# Reading the interface between a minibinder and a MarR-type domain

The surface covered by this binder is a patch of helices and loops on an HTH marR-type domain-containing protein, where lysine and arginine side chains lie among nonpolar and small polar residues. The 65-residue minibinder meets it mainly with helices 1 and 3. All structures and binding effects described here are computed, and none has been measured.

Target sequence: MSNSIDAKYEASLARRPNSLARLLNLLKKDVDLRLIEKIQERGYINFKLGEMVLLVNIDAQGTINNELAKKARISKQAMSKVVKSLEAAGYISTRKHDTDNRASIIFLTEKGKELMINASDAVEEIHARYTAMIGEEDMLQLKRIMAKLYNSLDEK

Starting binder sequence: SPAEDLQEAIDHLRFLQAKVDPDSPVYKEAQALIDELQRKKANGEKLTDADLDRILDIFEKVLLS

Predicted starting complex, target first:
Amino acid sequence: MSNSIDAKYEASLARRPNSLARLLNLLKKDVDLRLIEKIQERGYINFKLGEMVLLVNIDAQGTINNELAKKARISKQAMSKVVKSLEAAGYISTRKHDTDNRASIIFLTEKGKELMINASDAVEEIHARYTAMIGEEDMLQLKRIMAKLYNSLDEK
Amino acid sequence: SPAEDLQEAIDHLRFLQAKVDPDSPVYKEAQALIDELQRKKANGEKLTDADLDRILDIFEKVLLS
Repeated sequence: MSNSIDAKYEASLARRPNSLARLLNLLKKDVDLRLIEKIQERGYINFKLGEMVLLVNIDAQGTINNELAKKARISKQAMSKVVKSLEAAGYISTRKHDTDNRASIIFLTEKGKELMINASDAVEEIHARYTAMIGEEDMLQLKRIMAKLYNSLDEK
Repeated sequence: SPAEDLQEAIDHLRFLQAKVDPDSPVYKEAQALIDELQRKKANGEKLTDADLDRILDIFEKVLLS
């Protein structure tokens, strides 16, 4: 019994280096670490990935607070605390919803848009580094295939 | 309501916890906070600002793990 499970376990380890899940985690970690480093180099000291997750989910026309919490997969209370911090730092503004006293609408400020532009530029720098490592054709195909897979998750 | 707020926080922590290795330190931190918030809910207590700070710290650690 234990020898059989040991053999199965060892076989499972041999599959791990090529696991899609492992490769996705490692690449996501590299992108995220480089992104936060580059944002901080651009003067956004102490800016956090959790704050970026909120900011990327704010629509151009604003986003209702409960919808933002849902999009960011964060509790409403935790989201409210991050929103207060981002508003105090000047990255977002809020206003009361016209018809629901408990709701607010969250907008990026000009400073918030500037941060998001800098984040986009940082992502392009990361992309350029990856392209230098594996070549333009492979990088383009990787992005195309990942997008194809992701879009297929929204099954018709 | 305070109980709904606690349950939402617990649900959020379980979502975060599912993204990391069960043997990792951040998984254990999330589980410890889940257990504490479940006790608060049973006792009619409410979610505190300190609880939210811990949740956000776990959130950041999960994103970086």

Each design is made from the working design, the best one so far, and is compared with it. Substitutions always refer to the binder, and the starting sequence is the first working design.

## Where helix 3 meets the target's Q77, A78 and K81

Problem: What happens with L to F at position 52, in helix 3?

Solution: The modelled interface deteriorates sharply. The binder's L52 packs against the target's Q77, A78 and K81, whereas the phenylalanine design cannot be placed on the target with confidence. A rigid ring may not fit the space that leucine fills.

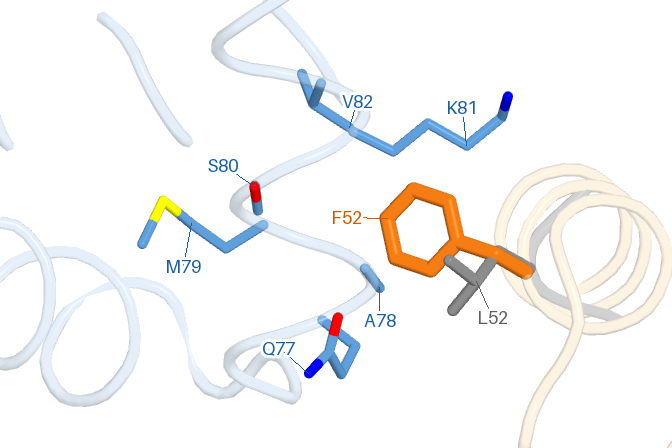
L to F at position 52, laid onto the earlier pose near target residues Q77 to V82, with the old side chain gray, the new one orange and the target's residues blue. Each close-up shows one of several predicted models, with close polar atoms joined by dashes; some don't hold up in repeat predictions, and the text doesn't count them.

Problem: How does D to H at position 5, in helix 1, fare together with L to W at position 52?

Solution: This is a far poorer predicted binder. The original D5 touches and hydrogen-bonds to the target's Q77, which L52 also contacts, but the new design has no reliable pose. Tryptophan may crowd the site as phenylalanine seems to, although histidine could share the blame.

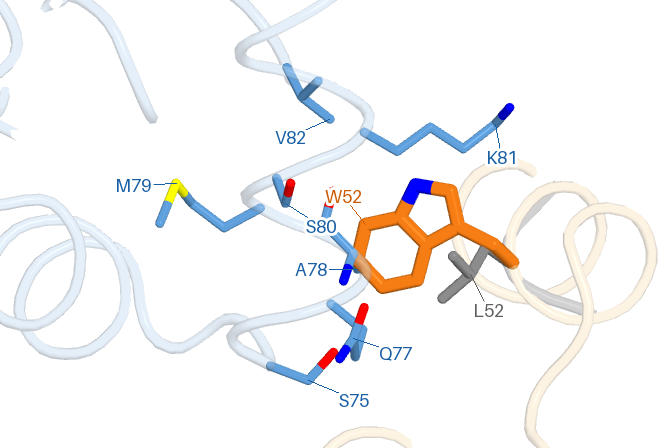
L to W at position 52, laid onto the earlier pose near the target's S75 and Q77 to V82.

## Helix 1 along the target's R73 to K76

Problem: What is the effect of E to Y at position 8?

Solution: Predicted affinity decreases greatly. Glutamate packs against the target's S75 and K76 and forms a salt bridge with that lysine, while tyrosine keeps only the S75 contact. The binder's L52 also loses touch with target K81. A bulky, neutral ring appears to be a poor replacement for an acid here.

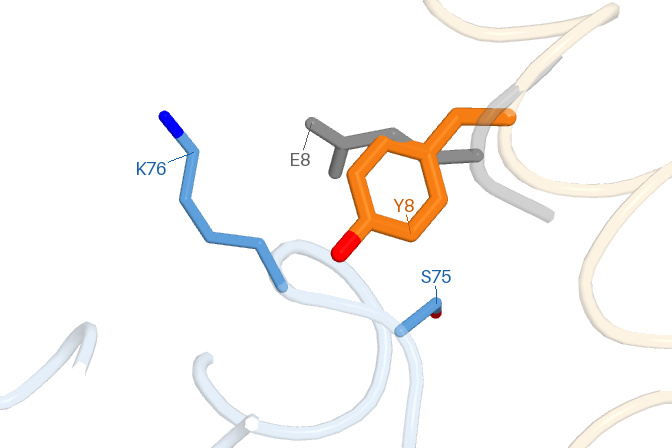
E to Y at position 8, beside the target's S75 and K76.

Problem: What follows from F to E at position 15 combined with E to K at position 60, in helix 3?

Solution: The modelled interaction gets much weaker, and the binding arrangement becomes uncertain. Beforehand, F15 rests on the target's R73, while E60 packs against target K48 and L49 and hydrogen-bonds to the backbone of L49 and G50. Losing the ring could hurt, as could putting a positive charge beside K48, but this pair cannot separate the two effects.

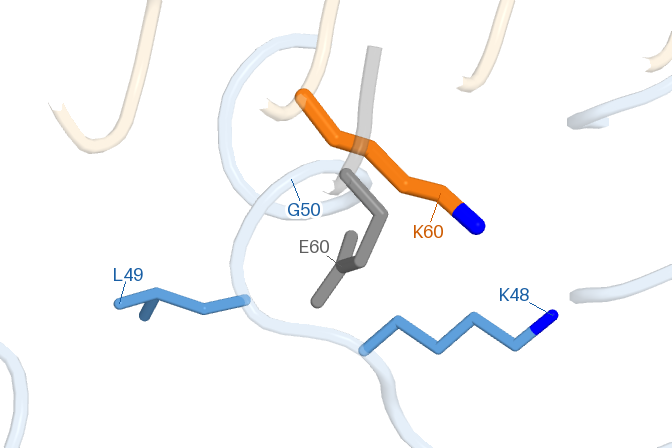
E to K at position 60, with the target's K48, L49 and G50.

Problem: What does F to Y at position 15 do?

Solution: Predicted affinity stays about the same. Tyrosine preserves the packing against the target's R73 and adds a hydrogen bond to it. An exposed hydrogen bond competes with water, which may be why it brings no clear gain. The starting sequence remains the working design.

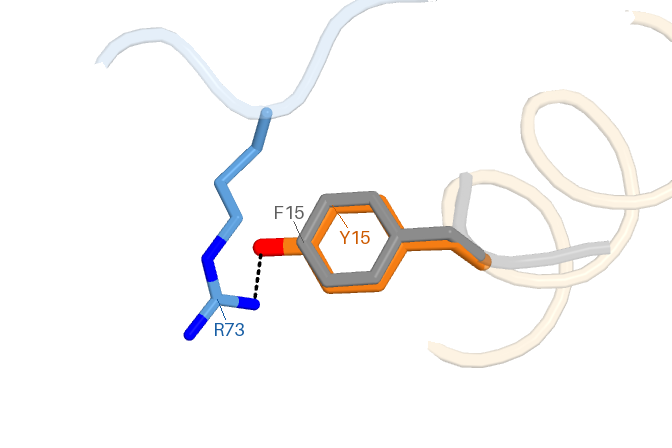
F to Y at position 15, next to the target's R73.

Problem: How does E to D at position 8 fare alongside F to Y at position 15?

Solution: The modelled interface improves. Aspartate stays against the target's S75 and trades the salt bridge with K76 for a hydrogen bond to that residue's backbone. The binder's Y15 packs on target R73, this time without a hydrogen bond. Since tyrosine alone makes little difference, the gain points to aspartate, at least in this pairing, perhaps because a backbone is a steadier partner than a flexible lysine tip. Both substitutions enter the working design.

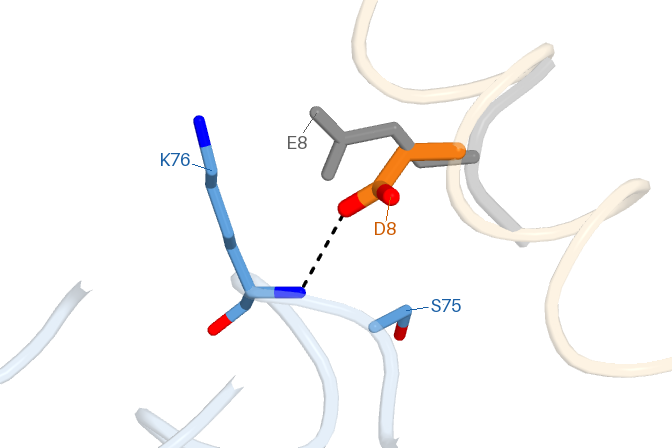
E to D at position 8, beside the target's S75 and K76.

## The middle of helix 3 and the S75 contact of helix 1

Problem: What comes of D to M at position 8 with L to S at position 56?

Solution: Predicted affinity decreases steeply, and no dependable pose emerges. Methionine lacks the carboxylate with which D8 bonds to the target's K76 backbone. Serine is small and polar, unlike the L56 that packs against target A78, K81 and V82. Either change could account for the loss.

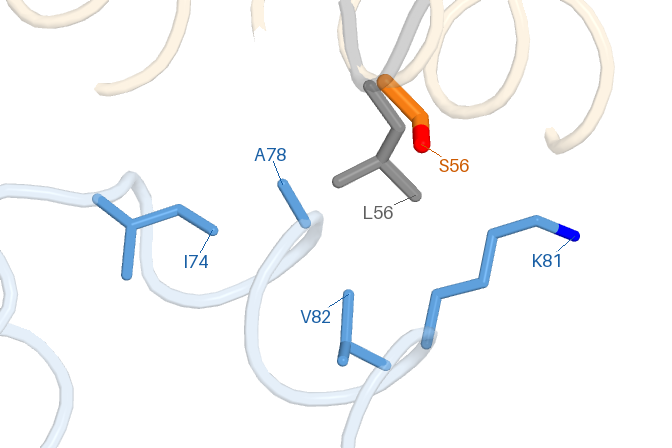
L to S at position 56, laid onto the earlier pose near the target's I74, A78, K81 and V82.

Problem: What is the result of F to Q at position 59, in helix 3?

Solution: The new design is a better predicted binder. Phenylalanine packs against the target's G50, V53 and I74, whereas glutamine only grazes G50 and I74. The binder's L63 also loses its contact with target V53. The contacts do not explain the gain, since packing is lost and none is added. Q59 joins D8 and Y15 in the working design.

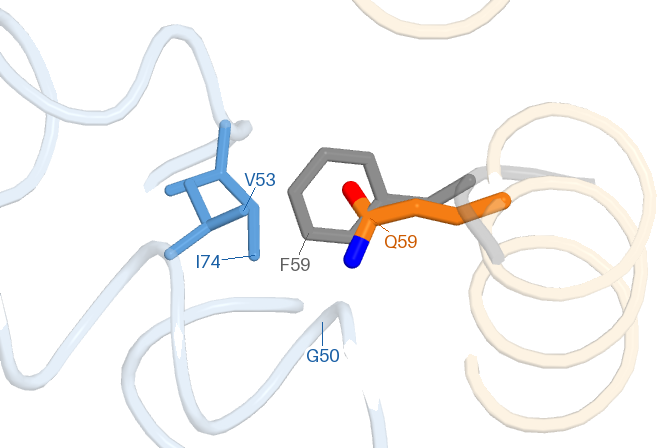
F to Q at position 59, with the target's G50, V53 and I74.

Problem: How does the interface respond to D to G at position 8?

Solution: The modelled interaction gets weaker. Glycine hardly reaches the target's S75 and has no side chain to bond with the K76 backbone. The binder's D5 gains a hydrogen bond to target Q77, which apparently does not compensate. Glycine may also make helix 1 less stable.

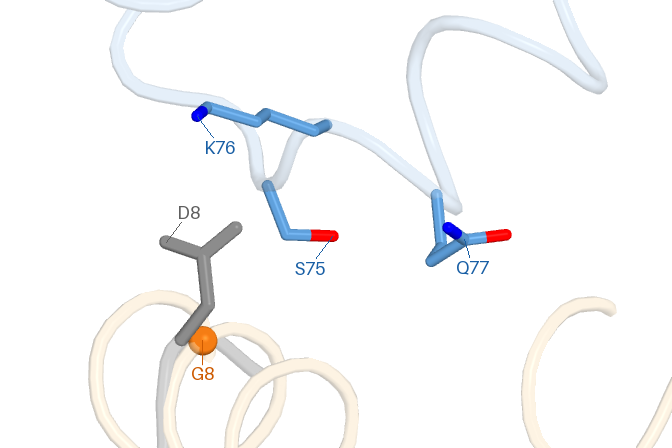
D to G at position 8, near the target's S75, K76 and Q77.

Problem: What about D to T at position 8?

Solution: The modelled interface deteriorates badly. Threonine packs against the target's S75, and the binder's D5 again bonds to target Q77, but the link to the K76 backbone is gone. Together with the tyrosine and glycine designs, this suggests that the site favors an acid able to engage K76. The contacts leave open why threonine costs more than glycine.

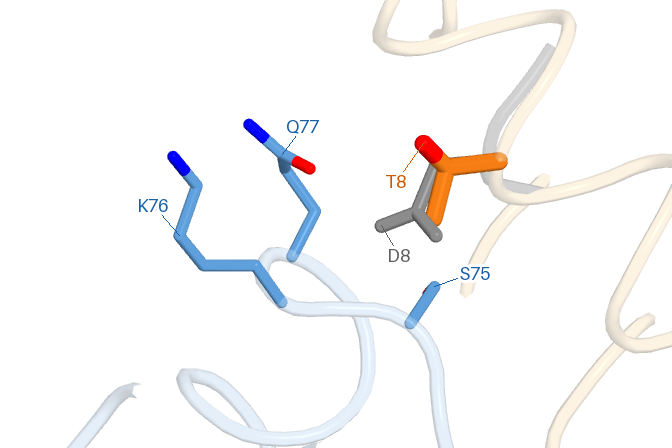
D to T at position 8, near the target's S75, K76 and Q77.

## The binder's C-terminal end and the target's K48 to G50

Problem: What happens when E to D at position 60 accompanies L to F at position 63, both in helix 3?

Solution: The result is a much poorer predicted binder. Aspartate packs against the target's K48 and forms a salt bridge with it, but gives up glutamate's packing on L49 and its hydrogen bonds to the L49 and G50 backbone. Phenylalanine extends the reach of position 63 from target L49 to G50 and V53, and the binder's D5 bonds to target Q77. The lost backbone bonds may outweigh these additions, though neither substitution is isolated.

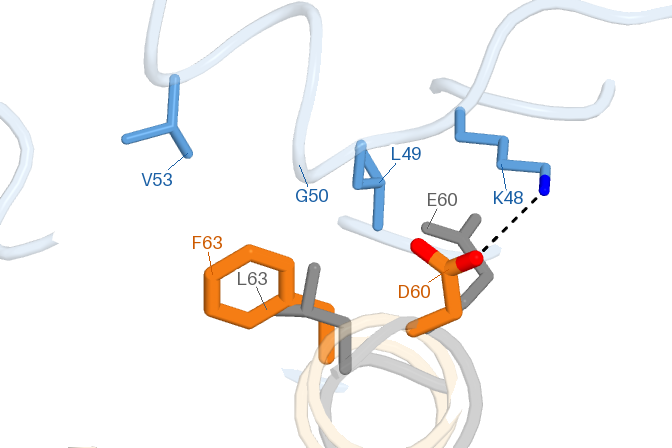
E to D at position 60 and L to F at position 63, with the target's K48, L49, G50 and V53.

Problem: How does E to D at position 60 fare with S to G at position 65, in the terminal loop?

Solution: Predicted affinity decreases by a wide margin. Position 65 keeps its hydrogen bond to the target's K29, since it is made through the binder's backbone. D60 again gains the salt bridge with target K48 and loses the bonds to L49 and G50. The repeated pattern suggests that aspartate is too short to reach that backbone, although a contribution from glycine cannot be excluded.

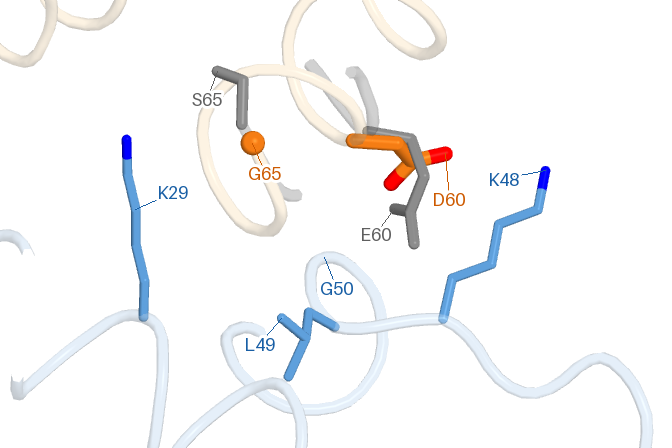
E to D at position 60 and S to G at position 65, with the target's K29, K48, L49 and G50.

Problem: What is the effect of L to P at position 56 plus L to W at position 63?

Solution: The modelled interaction gets far weaker, leaving no trustworthy placement. In the working design, L56 lies against the target's A78, K81 and V82, and L63 against target L49. Proline tends to disrupt a helix and tryptophan needs much more room, so both are plausible causes.

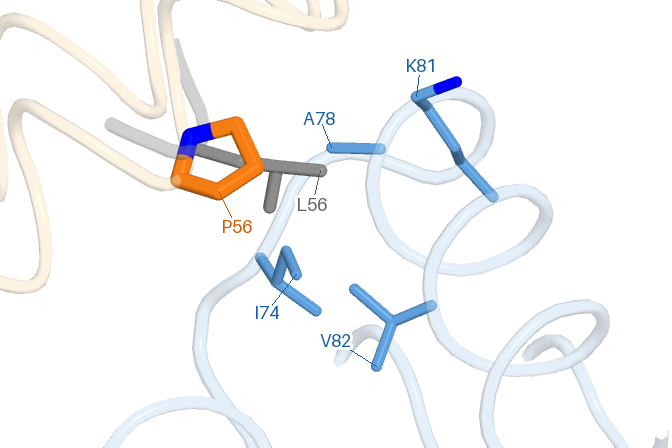
L to P at position 56, laid onto the earlier pose near the target's I74, A78, K81 and V82.

Problem: What follows from Y to W at position 15 together with L to S at position 63?

Solution: The modelled interface deteriorates severely, and the binder's position on the target is uncertain. Tryptophan enlarges the ring that rests on target R73, while serine removes the nonpolar side chain that covers target L49. How the loss divides between them is unknown.

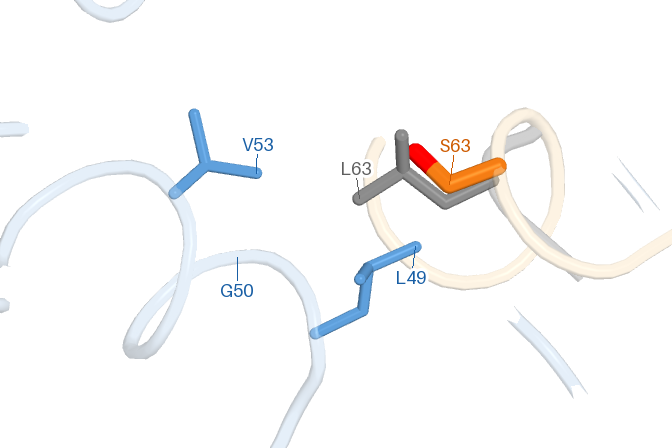
L to S at position 63, with the target's L49, G50 and V53.

## The acidic side chains of helix 3

Problem: What does D to E at position 53 do?

Solution: Predicted affinity is essentially unchanged. Both acids form a salt bridge with the target's K81, and glutamate also packs against it. The flexible lysine can probably accommodate either length. The working design keeps D53.

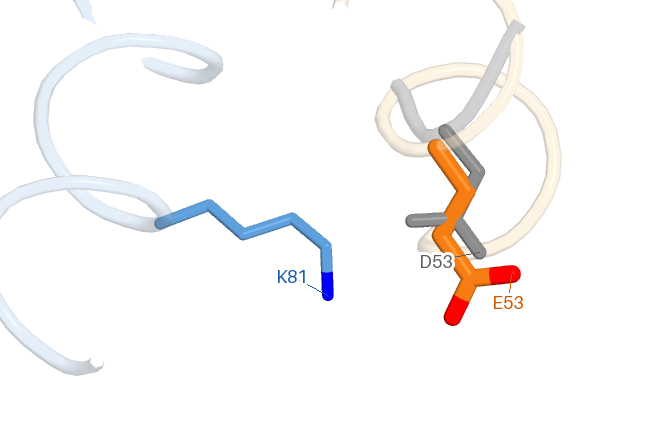
D to E at position 53, beside the target's K81.

Problem: How does D to N at position 49 fare with S to A at position 65?

Solution: This design is a poorer predicted binder. The salt bridge between the binder's D49 and the target's K81 becomes a hydrogen bond from neutral asparagine, while A65 retains the backbone bond to target K29. The lost charge is the likelier cause, though the substitutions are not tested separately.

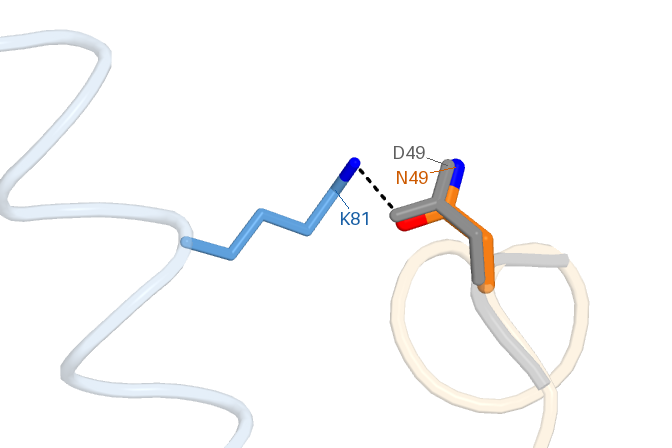
D to N at position 49, beside the target's K81.

Problem: What is the result of E to S at position 60?

Solution: The modelled interaction gets much weaker. Serine only brushes the target's K48, losing the packing on L49 and the hydrogen bonds to the L49 and G50 backbone. The binder's L56 also loses contact with target A78. This lone substitution shows that the prediction depends on E60, probably for both its reach and its carboxylate.

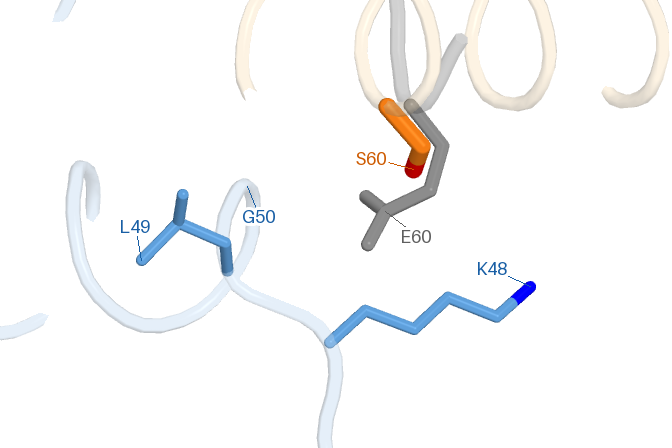
E to S at position 60, with the target's K48, L49 and G50.

## The whole interface

The best design overall carries E to D at position 8, F to Y at position 15 and F to Q at position 59. It is a far better predicted binder than the starting sequence, and its interface is modelled with confidence.

Final binder sequence: SPAEDLQDAIDHLRYLQAKVDPDSPVYKEAQALIDELQRKKANGEKLTDADLDRILDIQEKVLLS

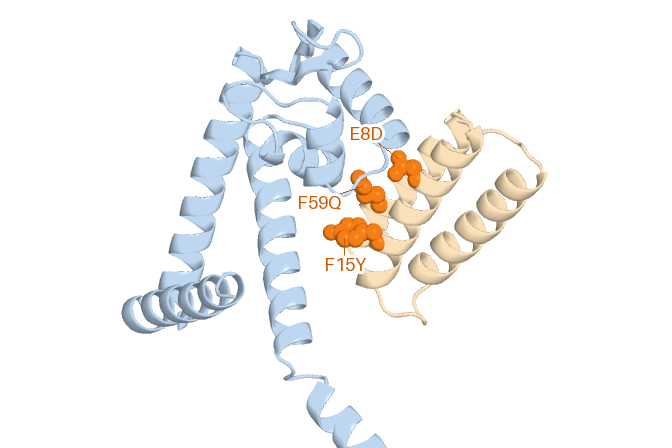
The whole final complex, with the target pale blue, the binder pale orange and the side chains that differ from the start as orange spheres.

The predictions favor acids that can reach the target's backbone: aspartate at binder position 8 for K76, and glutamate at position 60 for L49 and G50. They also favor acids facing target K81, with aspartate at position 49 and either aspartate or glutamate at position 53. Phenylalanine and tyrosine serve about equally at position 15, against target R73. The binder's H12, which contacts target I74 and S75, is present throughout but untested.

For nonpolar packing, the predictions favor leucine at binder position 52, against target Q77, A78 and K81. Leucines at positions 56 and 63, against the target's V82 and L49 respectively, also look worth keeping, although they are only changed in combination with other substitutions. At position 59, glutamine is preferred to phenylalanine despite touching less of the target.

The choices to avoid, on these predictions, are large rings at binder position 52, neutral residues at position 8 and shorter side chains at position 60, especially when they give up hydrogen bonds to the target's backbone.